Side-chain replacements in a minibinder for NifQ

The target is the nitrogen fixation protein NifQ from Mangrovibacter.

Target sequence: MPETIYWLQRLYSNYASGRGNFPELMGLNSGAWSLLSRTLQCDETLPAAAEIAARRALATTLLQPRLAERDQLALWLKGYAQSPLPVHWLLASAAMGFNHLWEDLGLDSRAELGELMQECFPQLVVMNNKKMRWKKFFYRQRCLQQEGDLVCRSPSCDDCCEWVHCFAPEGEH

Starting minibinder: QLEEFLKFFEKAMEKVKELYKAADESKDGKESKKTVKRYLEQAMRYVYYQFYYFLNKKGGFGFFFFALF

All structures and outcomes below are computed by a structural model and, though plausible, have not been checked by experiment.

1. The first step introduces Y39F and F69Q into the binder, and predicted affinity is higher. Position 39, in the second helix, lies against target N21, R55, L58 and F98 with either ring, so its hydroxyl appears dispensable. Terminal Q69 grazes target N99, H100 and K135, whereas phenylalanine had no stable partner. The binder also shifts, adding contacts with target N99, P65 and P155, and neither replacement can be credited alone. This variant becomes the parent sequence, the best design so far and the basis for further changes.

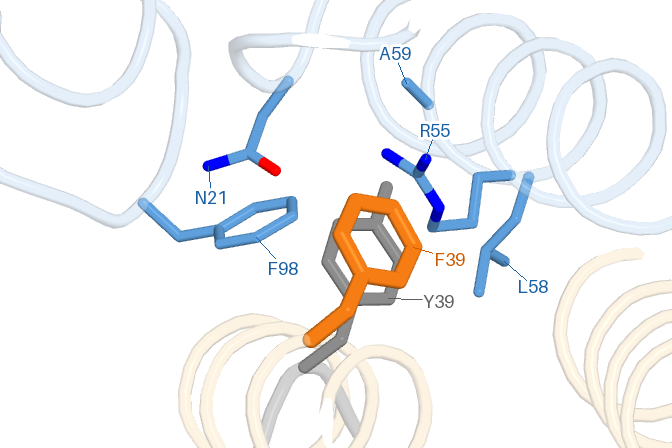
Y39F beside target N21, R55, L58 and F98, with the old side chain gray, the new one orange and target residues blue. Throughout, dashed lines are the polar contacts of just the one model drawn; only those that persist from model to model count as bonds in the text.

2. Q42K with A67L is predicted to weaken binding. Lysine keeps the glutamine's contact with target F98 and hydrogen-bonds to N99, but no longer packs against it. In the third helix, L67 loses the contact alanine made with target F167. Binder S32 gains a hydrogen bond to target E51, but this apparently cannot offset the packing lost at L58, P65 and P155. The parent sequence is retained.

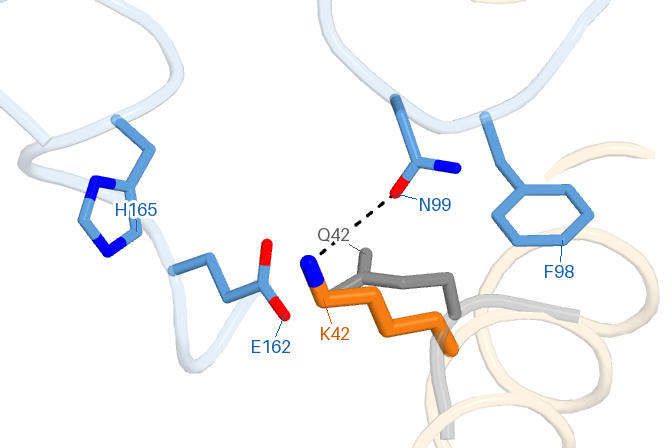
Q42K near target F98 and N99.

3. Together, F8Y, A12V, R38K and F66S are predicted to boost binding. In the first helix, Y8 adds target T61 to the ring's contacts with L62 and P65, and V12 rests on L62, which alanine only brushed. Fuller coverage of this largely nonpolar surface may outweigh the loss of the salt bridge from R38 to target E103 and of the contact between F66 and target Y139. All four replacements enter the parent sequence.

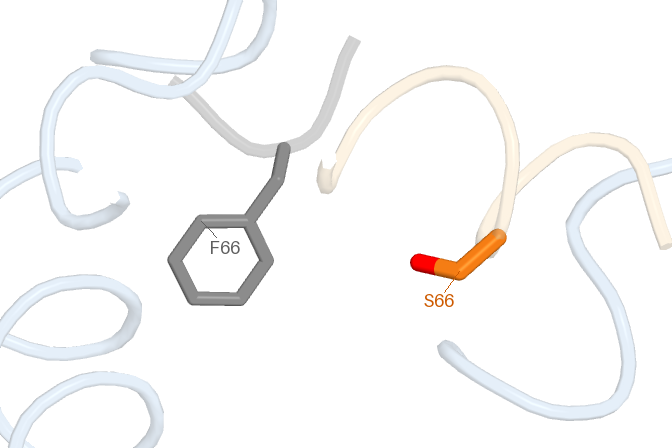
F66S, with the old binder laid onto the new pose and no target residue close enough to draw.

4. A variant carrying L19R, F39Y, Q50F and F63Y scores far below the parent sequence and is discarded. The model cannot place it reliably, so its contacts are unknown. Tyrosine at 39 was accommodated in the starting design, making it a less likely cause than arginine at 19, which puts a positive charge where leucine lay against target A54 and R55.

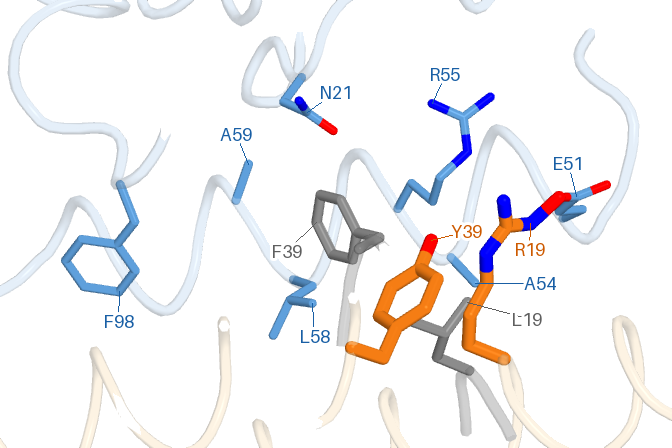
F39Y and L19R among target N21, A54, R55, L58 and F98.

5. Y8I, K15I, V36K and F63K are predicted to impair binding severely, again leaving no dependable pose. They remove the ring covering target T61, L62 and P65, the lysine lying along L58 and the valine against E51. Lysine at 36 might in principle pair with that glutamate, but no benefit is evident, and the set is dropped.

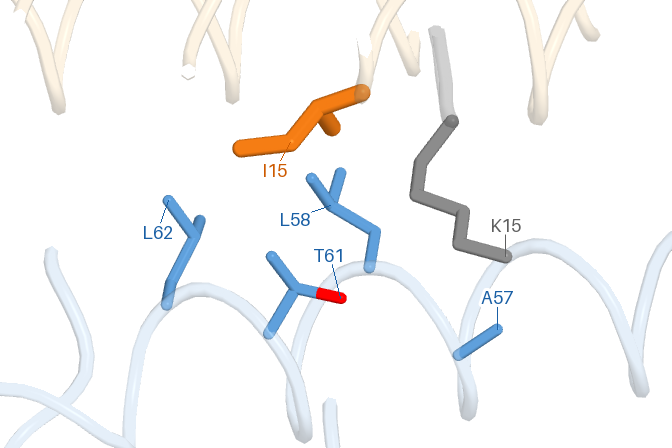
K15I near target A57, L58, T61 and L62.

6. With A43Q and Y49H, predicted affinity is much lower. Alanine sat against target F98, while the longer, polar glutamine only skims F98 and L62. H49 gives up the tyrosine's contact with target F167 and just reaches W163. As the binder moves, its Y46 loses a hydrogen bond to the target M96 backbone and its F39 leaves L58, suggesting that the second helix no longer seats properly. Neither change is kept.

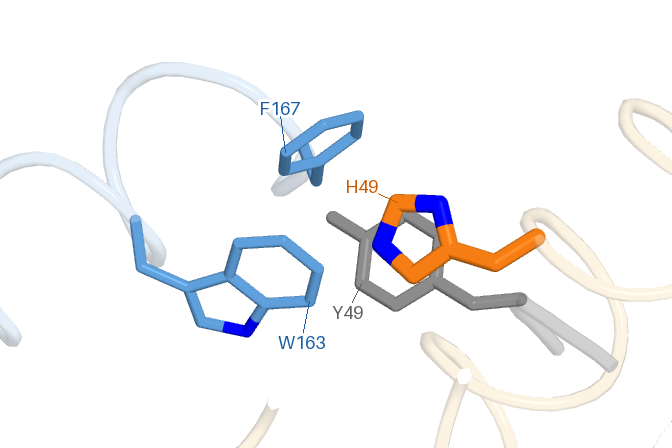
Y49H near target W163 and F167, with the old binder laid onto the new pose.

7. G62Y and A67R leave predicted affinity essentially unchanged. Loop position 62 has no lasting contact as either residue, and R67 loses the alanine's faint touch on target R66 and E69. Bulk that finds no partner seems to add nothing, and the parent sequence stands.

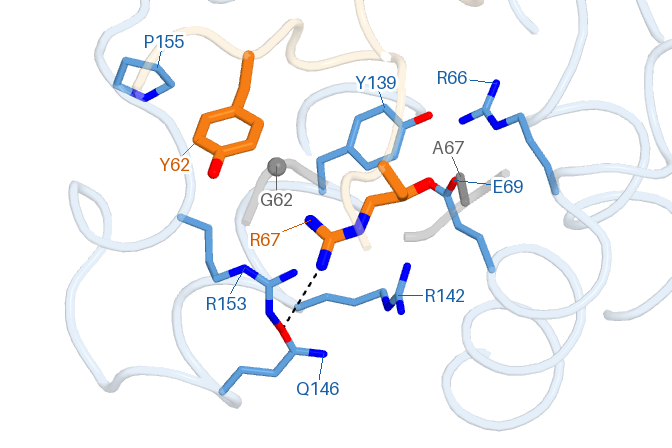
A67R and G62Y near target R66, E69, Y139 and R153, with the old binder laid onto the new pose.

8. The pair V12A and Y53L is predicted to diminish binding and is not adopted. Alanine only grazes target L58, T61 and L62, where valine fitted against L62, and L53 loses the aromatic contact with target F167. The first loss mirrors the gain in step 3, although neither step isolates position 12.

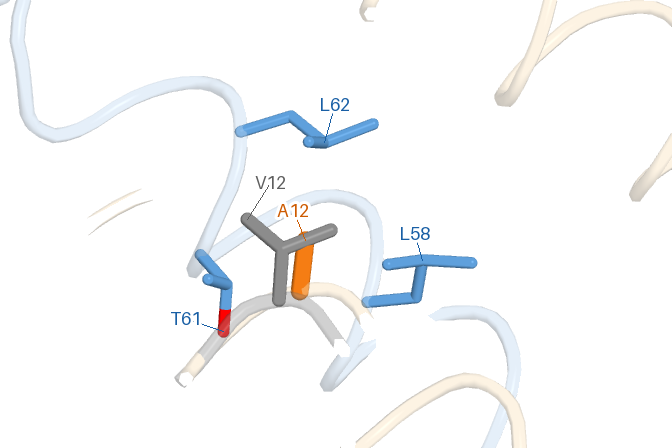
V12A facing target L58, T61 and L62.

9. Combining V12K, T35W, A43T and F63K gives a design that scores well below the parent sequence and has no trustworthy pose. It puts a charge where valine met target L62, a large ring where threonine met R55, and a branched side chain where alanine met F98. Any of these could disrupt a close fit, and none is carried forward.

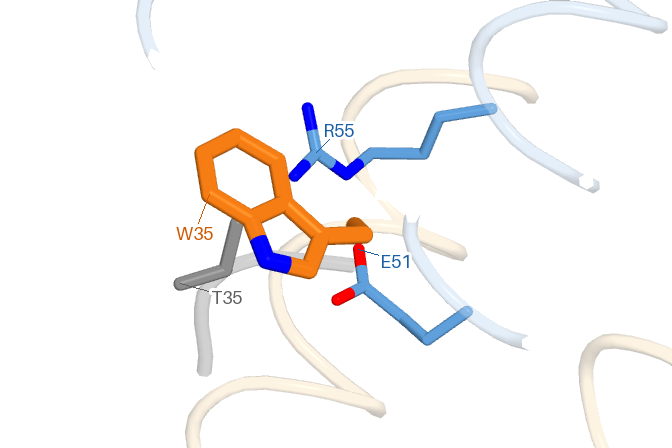
T35W near target E51 and R55, with the variant laid onto the earlier design's pose.

10. Predicted affinity is lower with S32N, Q42V, Y49M and F63Y, so the parent sequence remains. Valine still touches target F98 but lacks the amide that hydrogen-bonded to N99, the clearest loss. M49 preserves the contact with target F167, while positions 32 and 63 stay marginal.

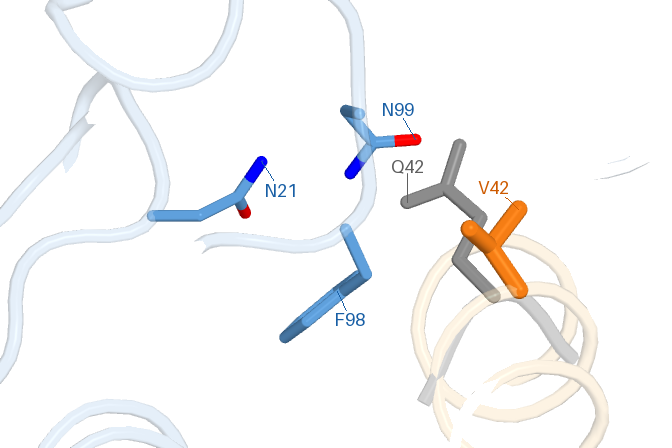
Q42V near target N21, F98 and N99.

11. Y8L and L19Y are predicted to weaken binding sharply, and the variant, which cannot be positioned with confidence, is set aside. Leucine may cover target T61, L62 and P65 less well than a ring, and tyrosine may fit poorly against A54 and R55. Swapping the two residues preserves composition, which suggests that local shape matters more than overall hydrophobicity.

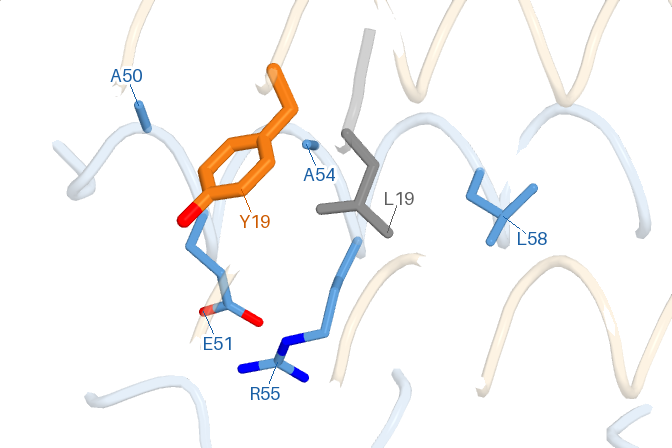
L19Y near target A54, R55 and L58.

12. The replacements Y8S, F39K, A43S and L68Q are predicted to diminish binding greatly and are rejected. S8 makes no stable contact, K39 keeps only a faint one with target R55, and S43 leaves F98. Binder Q42 also loses its hold on target F98 and N99, which previously unengaged position 68 now grazes. Polar side chains appear to be poor substitutes on this hydrophobic face.

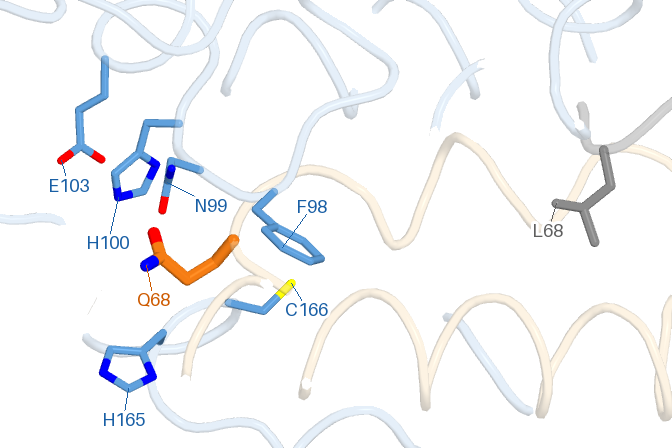
L68Q near target F98, N99 and H100, with the old binder laid onto the new pose.

13. With Y8W, Y48K, F64L and Q69M, the design scores level with the parent sequence, which is kept. Tryptophan maintains the packing on target L62 and P65 and hydrogen-bonds to the T61 backbone, consistent with position 8 accepting various rings. Positions 48 and 69 stay unengaged. L64 gains target Y139, W163 and V164, yet the contacts do not explain why no net benefit follows.

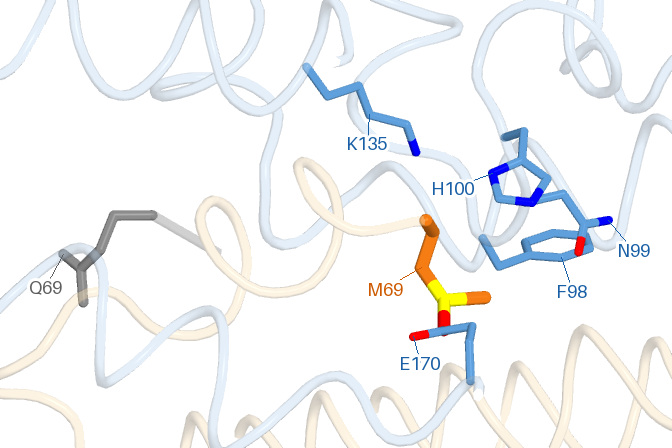
Q69M near target F98, N99, H100 and K135, with the old binder laid onto the new pose.

14. L19M, T35N, Y46Q and F64D are predicted to impair binding markedly and are not retained. M19 keeps target A54 and R55 and adds L58, but N35 loses R55, and position 64 remains without a partner. Q46 preserves the L62 contact and the hydrogen bond to R66, while giving up F98 and the M96 backbone bond. Binder A43 also slides from target F98 to L62, suggesting that the tyrosine helps hold the helix in place.

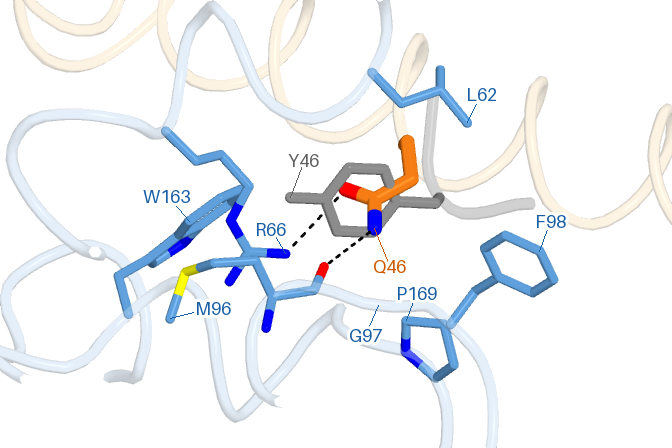
Y46Q among target L62, R66, M96 and F98.

15. For L19I, A43L, Y46W and Q50M, predicted affinity is far lower, no reliable pose emerges, and the parent sequence is unchanged. Enlarging both 43 and 46 may crowd target F98, and tryptophan lacks the tyrosine hydroxyl suited to the polar contacts with R66 and M96. The individual effects cannot be separated.

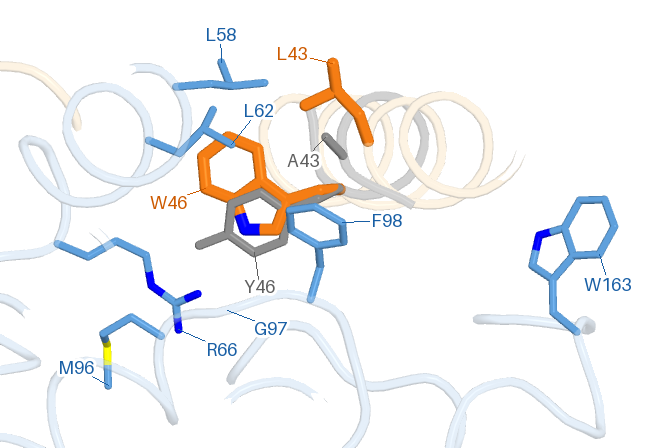
Y46W and A43L near target L62, R66, M96 and F98.

The best design overall comes from step 3 and carries F8Y, A12V, R38K, Y39F, F66S and F69Q. Its interface is modelled with confidence, and its predicted affinity is far higher than that of the starting design.

Final sequence: QLEEFLKYFEKVMEKVKELYKAADESKDGKESKKTVKKFLEQAMRYVYYQFYYFLNKKGGFGFFFSALQ

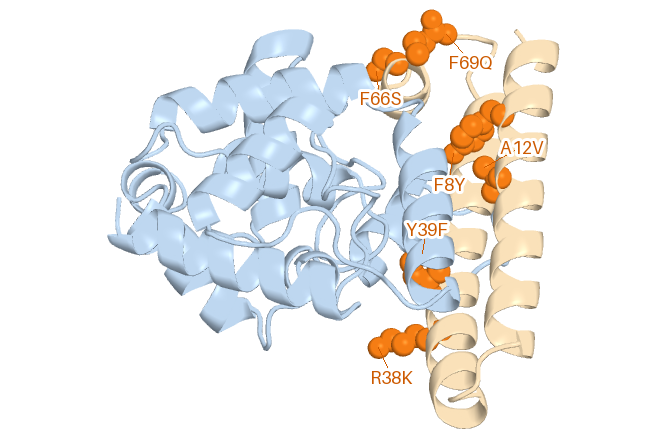
The final complex, with the target pale blue, the binder pale orange and side chains that differ from the start as orange spheres.

The predictions favor a binder that covers the target helix bearing A54, L58 and L62 together with the loop around F98. On the binder's first helix, they favor an aromatic ring at 8 for target L62 and P65, valine at 12 for L62, and leucine at 19 for A54 and R55, with K15 and V16 along L58. On the second, they favor phenylalanine at 39 and a small alanine at 43 against target F98, glutamine at 42 to bond with N99, and tyrosine at 46 to combine packing with bonds to R66 and the M96 backbone. Binder Y49 and Y53 extend the interface to target F167, while the C-terminal segment contributes little steady contact.

Because replacements were always made in groups, these preferences are inferences. The predictions argue against losing the ring at 8, placing lysine at 12 or 39, enlarging 43, or replacing L19, Q42 or Y46.